# Nanobody substitutions against a TonB C-terminal domain

The target was a TonB C-terminal domain-containing protein from Hyphomicrobiales, of which the sequence used may be a single domain. The site combined the face of a helix with neighboring strands and loops, and the binder was a nanobody of 122 residues.

Target sequence: MPTEGGDELLSYKEIVFGLLERAKQYPQSARERGAHGSAVVSFTLNDAGDLTNVSLLQSSGETDLDIESLALVSRAAPFPRPPLGAQRSFAAEITFGLERND

Starting nanobody: QVQLVESGGGVVQAGGSLRLSCAASGSISSIYQMAWYRQAPGNVRRLVAAIKVSDDSTNYEDSVRGRFTISRDNAENTVSLQMNSLKPEDTAIYYCNVIEKGLLDGIRFISWGQGTQVTVSS

Computed backbone of the complex, before any changes:
């Protein structure tokens, strides 16, 4: 099995989501209120890896978390050039305040 | 990664029924939620129904509540949408999606199928 973290077997999708994770911030206003939740966002890249669209598919129930969910995608751009045939439309669930308890 | 194959679309008269099916393969143990969205001509893709794997809780768009039923098959990793009392406004491309348990903190992958056309004639 390939190892994570820069192996050439890491798919383009995994690279994109790693960049999103590194761009994610918990808004201070939400943290101070103890607000938590999950938003779903959609975004599209062109052939050069530039962000061409970002939209909220499902609200977290908290306005500042929804704003951050959109903003982090914009902050992560531009993405690396997608390989030929790579997925260019993405959707992600972005969760704030939950531990990883899958 | 998860791959999705939709089936069951077609042409049906108003008042009729269709059953859509979506089979998931690949990293299926990572699936957190399965859902159906639809996109009518000239419109954005919108949620129709979703079901969470953990507790089978469901969520429906208001316009389909009582007419459509989402269900999943644990053994086959299949989500289905039973669509009854179909109306012309239900005409759309229907897309299956899944949300996966991610390896990354707080961000989960979402995978989409290619879509299946549903056309309801009056």
């Amino acid at each position: 099995m390939p190892t994570e973290g820069g192996d050439e077997l890491l798919s383009y999708k995994e690279i994109v989501f790693g960049l999103l994770e590194r761009a994610k911030q918990y808004p201070q206003s939400a943290r101070e209120r103890g607000a938590h939740g999950s938003a779903v966002v959609s975004f599209t890249l062109n052939d050069a890896g530039d962000l061409t669209n970002v939209s909220l598919l499902q609200s977290s129930g908290e306005t500042d978390l929804d704003i951050e969910s959109l903003a982090l995608v914009s902050r992560a751009a531009p993405f690396p050039r997608p390989p030929l045939g790579a997925q260019r439309s993405f959707a992600a669930e972005i969760t704030f305040g939950l531990e990883r308890n899958d | 990664q998860v791959q999705l194959v939709e089936s069951g679309g077609g042409v049906v008269q108003a008042g009729g029924s269709l059953r859509l099916s979506c089979a998931a393969s690949g990293s299926i143990s990572s699936i957190y939620q399965m859902a159906w969205y639809r996109q009518a001509p000239g419109n954005v893709r919108r949620l129709v129904a979703a079901i969470k794997v953990s507790d089978d809780s469901t969520n429906y768009e208001d316009s389909v509540r009582g007419r459509f039923t989402i269900s999943r098959d644990n053994a086959e990793n299949t989500v289905s949408l039973q669509m009854n009392s179909l109306k012309p406004e239900d005409t759309a491309i229907y897309y299956c999606n899944v949300i996966e348990k991610g390896l990354l903190d707080g961000i989960r992958f979402i995978s989409w199928g290619q879509g299946t056309q549903v056309t309801v004639s009056s």

All structures and effects on binding described here came from computation, not experiment. Numbering runs sequentially along each chain and follows no antibody scheme.

In the starting model, the binder's CDR3 loop ran along the target strand spanning Ala91 to Thr95 and reached across to Lys13, Phe17, Leu20 and Glu21 on the target helix. Each round modified the running best, initially the starting nanobody, and was compared with it.

## Round 1: Ile110→Ala

Binder Ile110 lay against target Ala91 and Ala92, with a backbone hydrogen bond to Ala91. Substituting alanine in this part of the binding region was predicted to disfavor binding, and isoleucine stayed.

The variant could not be placed on the target with confidence. A methyl group was probably too small to cover the nonpolar patch on the strand.

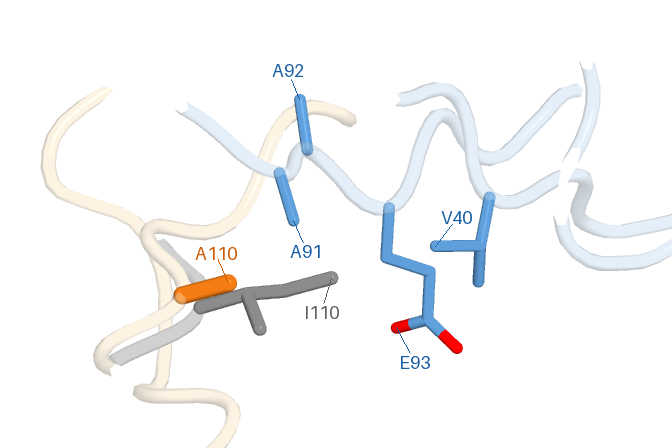
Ile110→Ala beside target Val40, Ala91, Ala92 and Glu93, with the old side chain gray, the new one orange and target residues blue, as in all the close-ups. Only one of the repeated predictions is pictured each time, with dashes for its possible hydrogen bonds; the text follows the consensus of the predictions, so the two can differ.

## Round 2: Asp105→Arg

Binder Asp105 only grazed target Glu21 and Lys24. The arginine variant outperformed the running best in the prediction and replaced it.

Arg105 hydrogen-bonded to the backbone of target Glu21, and its own backbone bonded to target Lys24. In the binder framework, Tyr37 gained a hydrogen bond to target Gln58 and Trp112 met target Leu57. Exchanging a negative charge for a positive one near Glu21 plausibly helped.

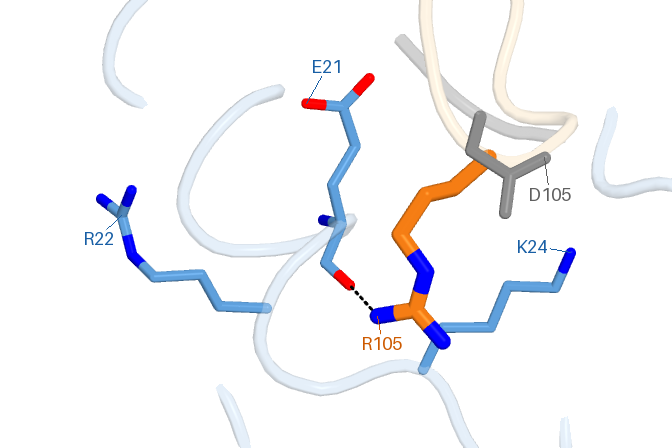
Asp105→Arg with target Glu21, Arg22 and Lys24.

## Round 3: Phe109→Trp

Binder Phe109 rested on Lys13, Glu14 and Phe17 of the target helix. According to the model, tryptophan probably left affinity about the same, and it was not adopted.

Trp109 kept contact with target Lys13 and Phe17 but not Glu14. The larger ring apparently found no additional useful surface.

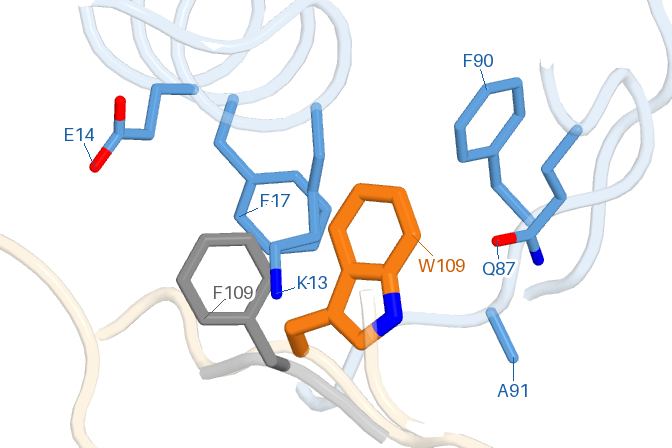
Phe109→Trp with target residues including Lys13, Glu14 and Phe17.

## Round 4: Ile107→Glu

Binder Ile107 nestled among target Phe17, Leu20, Glu21, Lys24 and Ile94, between helix and strand. With glutamate there, engagement was predicted to be impaired, so the running best stood.

The nanobody adopted a different pose, in which Glu107 touched target Phe17 and formed a salt bridge with target Lys13. A carboxylate likely suited the largely hydrophobic pocket poorly, and the new ion pair did not compensate.

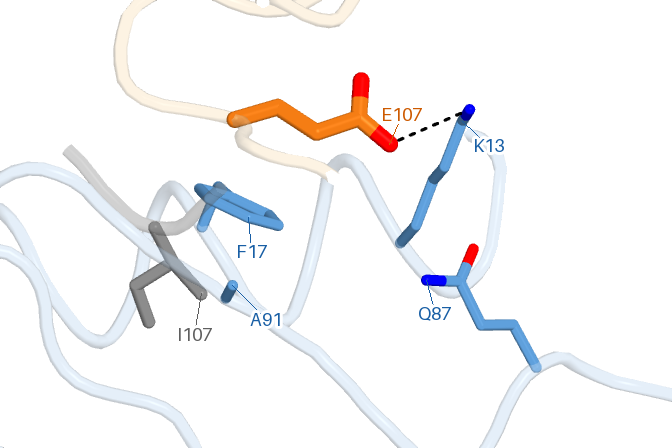
Ile107→Glu near target Lys13, Phe17, Gln87 and Ala91, with the old binder laid onto the new pose.

## Round 5: Ile110→His

In the running best, binder Ile110 covered target Val40, Ala91, Ala92 and Glu93. Histidine made the modelled binder less sticky toward the target and was dropped.

His110 kept the backbone bond to target Ala91 and added a hydrogen bond to Glu93, but lost Ala92. Binder Tyr37 and Arg45 also settled against target Gln58 and Leu57, respectively. A flat, polar ring seemingly fitted this patch less well than a branched hydrocarbon.

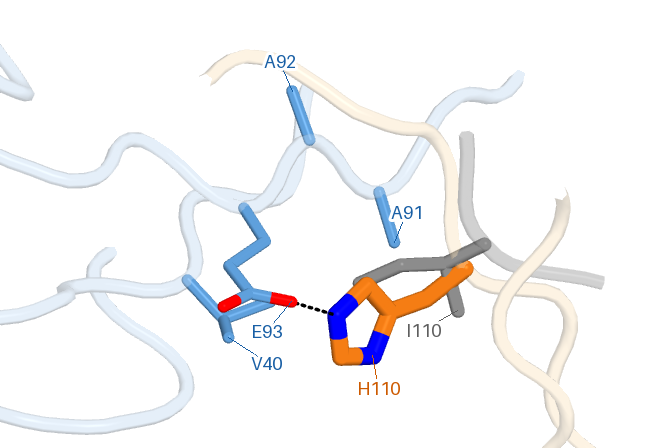
Ile110→His with target Val40, Ala91, Ala92 and Glu93.

## Round 6: Gly106→Pro

Binder Gly106 shared a backbone hydrogen bond with target Thr95. Proline at this point in the interface was predicted to disfavor binding strongly, and glycine remained.

No reliable binding arrangement emerged. Proline lacks an amide hydrogen and restricts backbone angles, either of which could have disrupted pairing with the target strand.

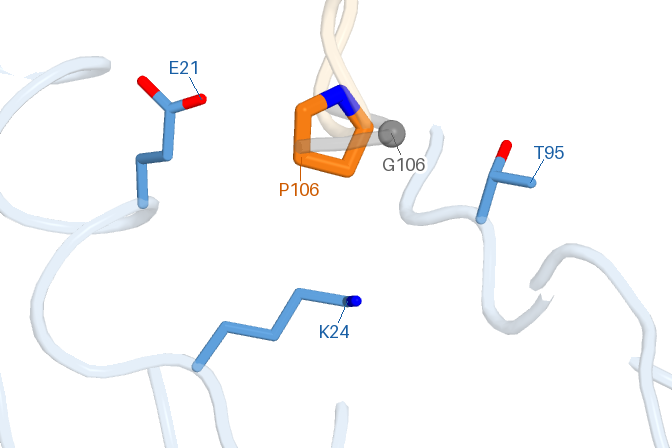
Gly106→Pro with target Glu21, Lys24 and Thr95.

## Round 7: Ile99→Asn

Binder Ile99 leaned on target Glu93. The asparagine variant underperformed the running best in the computed comparison and was set aside.

Asn99 hardly reached that glutamate, although binder Leu103, Arg105 and Phe109 gained contact with target Phe17, Glu21 and Phe90, respectively. Isoleucine may have supplied both nonpolar contact and support for the base of CDR3.

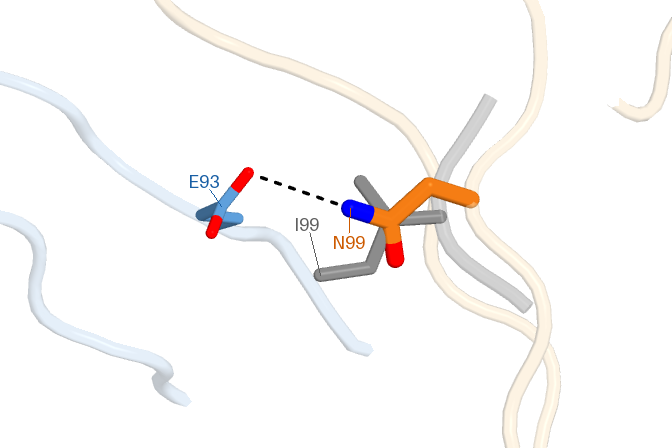
Ile99→Asn with target Glu93.

## Round 8: Leu104→Ala

Binder Leu104 made only glancing contact with target Glu21. The model suggested that alanine did little to alter affinity, and leucine was retained.

The backbone of Ala104 hydrogen-bonded to the same glutamate. The leucine side chain seemed to contribute little at this edge of the site.

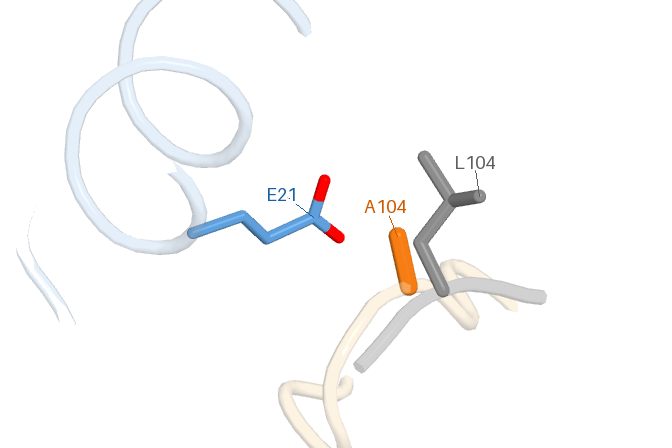
Leu104→Ala with target Glu21.

## Round 9: Ile110→Pro

Binder Ile110 combined side-chain contact around target Val40 and Ala92 with its backbone bond to target Ala91. Once the binder took on proline, its predicted engagement was severely impaired, and the substitution was discarded.

The model could not settle on a convincing complex. Proline probably compromised both the strand pairing and the hydrophobic cover.

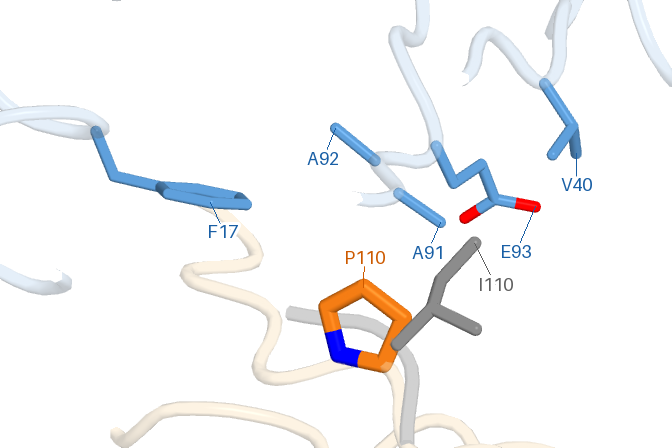
Ile110→Pro near target Val40, Ala91, Ala92 and Glu93, with the variant laid onto the earlier design's pose.

## Round 10: Leu104→Lys and Arg105→Lys

Binder Leu104 brushed target Glu21, while binder Arg105 hydrogen-bonded to that residue's backbone and to target Lys24. The paired lysines left the binder no more or less sticky in the model and were not carried forward.

Lys104 remained marginal. Lys105 lay against target Glu21 and kept the backbone bond to target Lys24. Lysine may have stood in for arginine by preserving the charge, though neither substitution was tested alone.

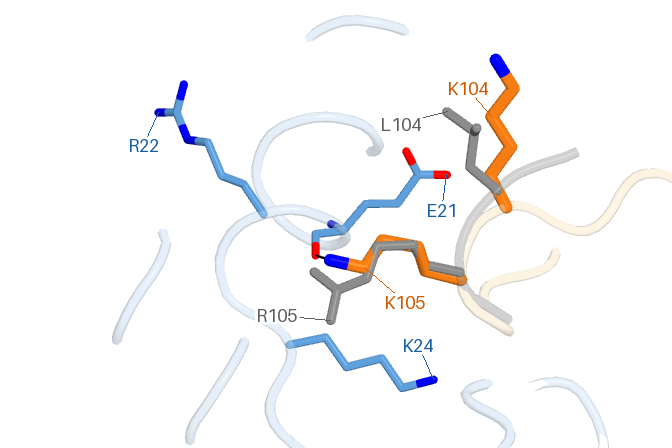
Leu104→Lys and Arg105→Lys with target Glu21, Arg22 and Lys24.

## Round 11: Phe109→Pro

Binder Phe109 faced target Lys13, Glu14 and Phe17. Proline within this stretch of the binding loop was predicted to favor binding, and the variant became the running best.

Pro109 touched target Lys13 and Phe17, as tryptophan had, so contacts alone did not explain the gain. Position 109 sat between strand-pairing residues without such a bond of its own, and proline may have stiffened the loop there in a suitable shape.

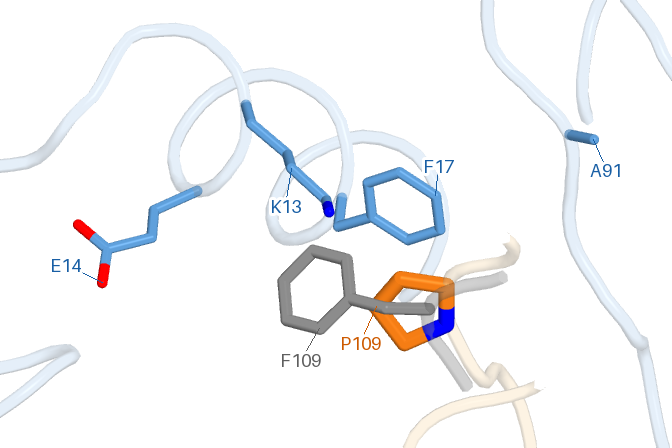
Phe109→Pro with target Lys13, Glu14, Phe17 and Ala91.

## Round 12: Ile110→Glu

Binder Ile110 still covered target Val40, Ala91, Ala92 and Glu93. The glutamate variant fell far below the running best in the prediction and was rejected.

Its position on the target was left uncertain. Placing a negative charge on a nonpolar patch, close to target Glu93, was likely costly.

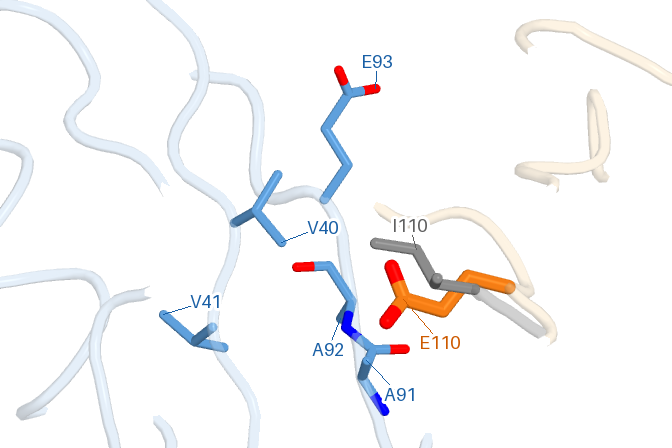
Ile110→Glu near target Val40, Ala91, Ala92 and Glu93, with the variant laid onto the earlier design's pose.

## Round 13: Ile107→Thr

Binder Ile107 filled the pocket lined by target Phe17, Leu20, Glu21, Lys24 and Ile94. Per the model, threonine probably lowered affinity, so isoleucine was kept.

Thr107 hydrogen-bonded to target Glu21 and retained the pocket contacts except Lys24. Binder Arg108 lost its salt bridge with target Glu93, and binder Trp112 lost contact with target Ala91. The smaller, more polar side chain presumably filled the space less well.

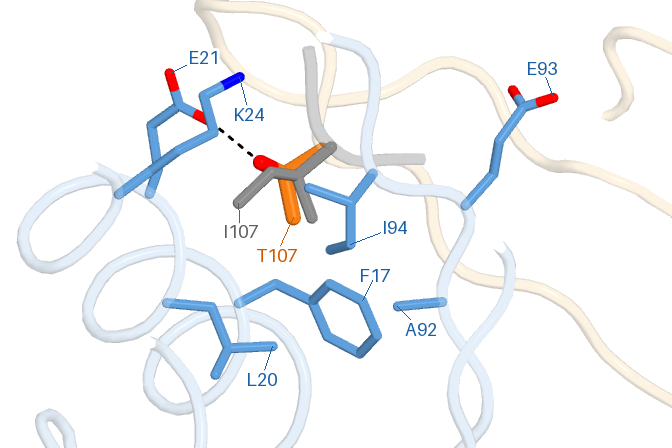
Ile107→Thr with target Phe17, Leu20, Glu21, Lys24 and Ile94.

## Round 14: Ile99→Gln and Ile107→Val

Binder Ile99 rested against target Glu93, and binder Ile107 occupied the pocket between helix and strand. With both substitutions, engagement was expected to be impaired, and neither was kept.

Gln99 hydrogen-bonded to target Glu93, while Val107 fell short of target Lys24. Binder Arg105 gained contacts with target Glu21 and Lys24 as binder Leu104 left Glu21. Reduced hydrophobic bulk at either substituted position could have been responsible.

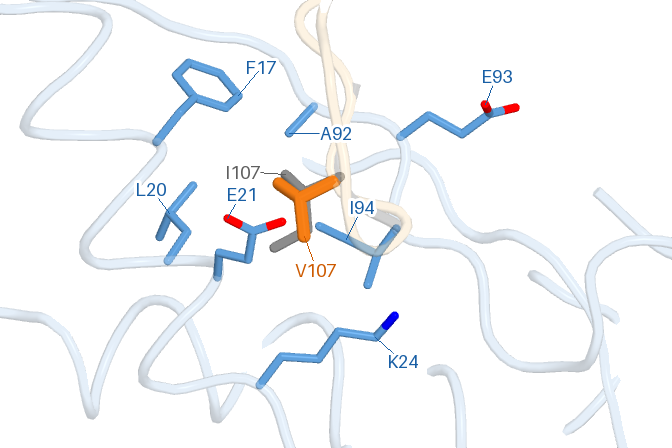
Ile107→Val with target Phe17, Leu20, Glu21, Lys24 and Ile94.

## Round 15: Gly106→Phe

Binder Gly106 met target Thr95 through a backbone hydrogen bond. Phenylalanine left the binder about as sticky as before in the model, and the running best was unchanged.

Phe106 preserved that bond and lay against target Lys24 and Thr95, while binder Leu104 reached target Phe17. Since a large ring was tolerated, proline's earlier penalty probably arose from its backbone rather than its size.

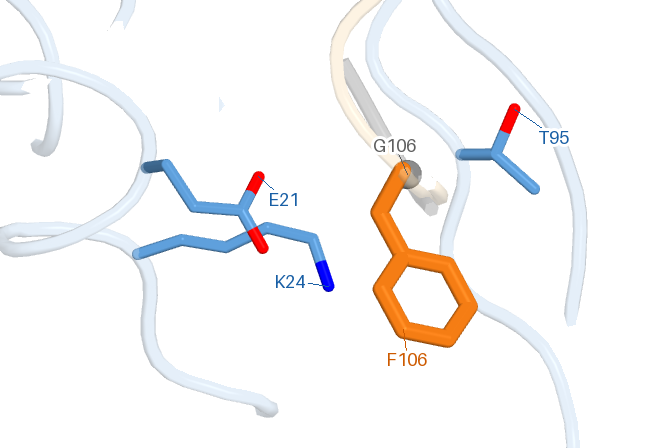
Gly106→Phe with target Glu21, Lys24 and Thr95.

## Round 16: Arg105→Asn and Pro109→Gly

In this model of the running best, binder Arg105 touched target Glu99 and formed a salt bridge with target Asp102. Binder Pro109 contacted target Lys13 and Phe17. Together, the substitutions were predicted to disfavor binding and were dropped.

Asn105 only skimmed target Glu21 and Glu99, and Gly109 scarcely met target Phe17 and Ala91. Lost charge, added flexibility or both may have mattered.

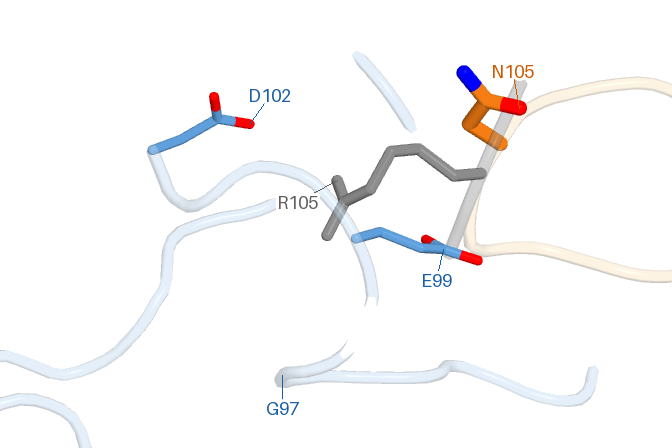
Arg105→Asn with target Gly97, Glu99 and Asp102.

## Round 17: Glu100→Tyr and Leu104→Arg

Binder Glu100 formed a salt bridge with target Lys13, and binder Leu104 lay against target Glu21. This pair of substitutions far outperformed the running best in the prediction and was carried forward.

Tyr100 had no consistent target partner, while Arg104 stayed against target Glu21. Binder Arg105 gained contacts with target Glu21 and Lys24, and binder Pro109 lost target Lys13. These shifts hardly explained so large a gain. A more positive loop may have suited the nearby acidic residues, but Lys104 had brought no benefit in round 10, and neither substitution could be credited alone.

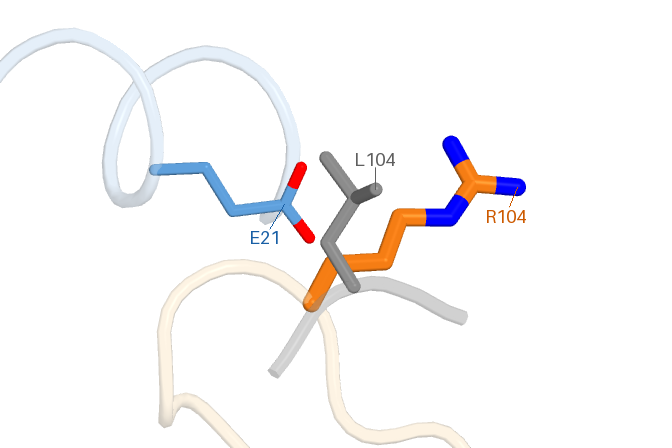
Leu104→Arg with target Glu21.

## Round 18: Tyr32→Asp

Binder Tyr32, in CDR1, had only faint contact with target Glu93. The model indicated that aspartate probably lowered affinity sharply, and tyrosine stayed.

Asp32 formed a salt bridge with target Arg100, and binder Arg108 gained contact with target Glu93, leaving the loss unexplained by contacts. Repulsion from Glu93 or weaker support for CDR3 were possible causes.

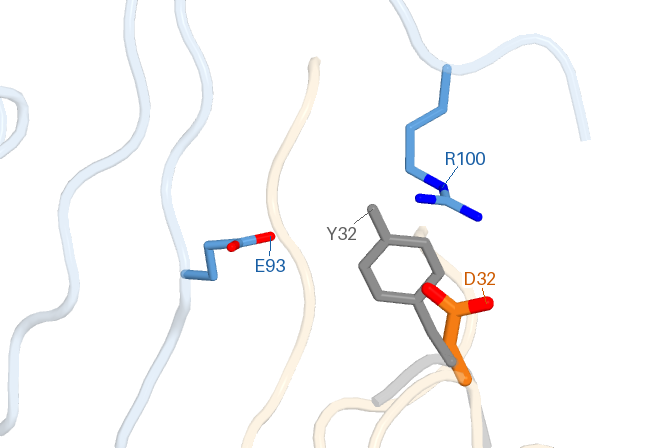
Tyr32→Asp with target Glu93 and Arg100.

## Round 19: Asp56→Gly and Ile110→Glu

Binder Asp56, in CDR2, had no lasting target contact, whereas binder Ile110 covered target Val40, Ala91 and Ala92. With both replaced, predicted engagement was greatly impaired, and the running best held.

Gly56 likewise found no partner. The pose shifted, and Glu110 hydrogen-bonded to target Ser42, Gln87 and Ser89 while touching Phe90. Binder Ile99 lost target Glu93, and binder Arg105 lost its bond to the backbone of target Lys24. Given round 12, the glutamate was the likelier cause.

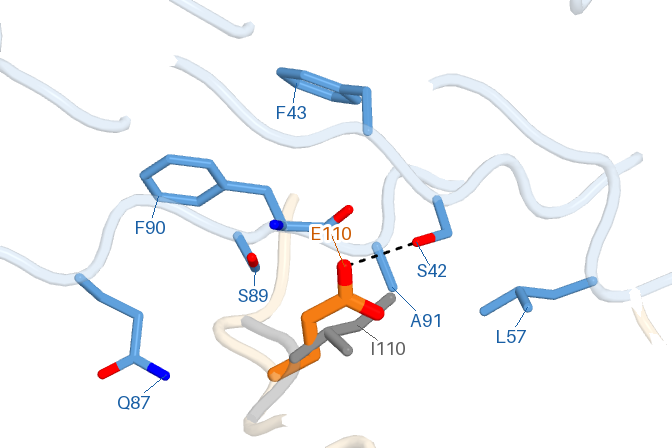
Ile110→Glu near target Ser42, Gln87, Ser89 and Phe90, with the old binder laid onto the new pose.

## The final design

The best design overall came from round 17 and carried Glu100→Tyr, Leu104→Arg, Asp105→Arg and Phe109→Pro. It was predicted to bind far better than the starting nanobody, with a confidently modelled interface.

Final nanobody: QVQLVESGGGVVQAGGSLRLSCAASGSISSIYQMAWYRQAPGNVRRLVAAIKVSDDSTNYEDSVRGRFTISRDNAENTVSLQMNSLKPEDTAIYYCNVIYKGLRRGIRPISWGQGTQVTVSS

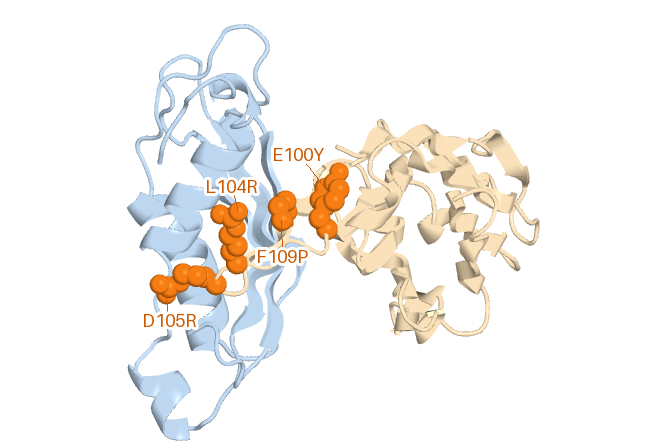
The whole final complex, with the target pale blue, the binder pale orange and side chains that differ from the start shown as orange spheres.

## What the predictions favored at this site

The predictions favored a CDR3 whose backbone paired with the target strand, binder positions 106, 108 and 110 bonding to target Thr95, Glu93 and Ala91, respectively. Isoleucine was preferred at binder position 107, in the pocket formed around target Phe17, Leu20 and Ile94, and at 110, over target Val40 and Ala92. Binder Ile99 and Tyr32 also appeared worth keeping. In the framework, binder Tyr37, Val44, Leu47 and Trp112 extended the interface around target Leu57 and Gln58, though none was varied.

A positive side chain seemed to suit binder position 105, and proline did best at 109. Tyr100 and Arg104 were supported only as a pair, while extra bulk at 106 or 109 brought no clear benefit.

The predictions argued against proline at the strand-pairing positions 106 and 110, smaller or polar replacements for the interface isoleucines, and acidic side chains at binder positions 32, 107 and 110. New hydrogen bonds or salt bridges did not make up for losing hydrophobic fit.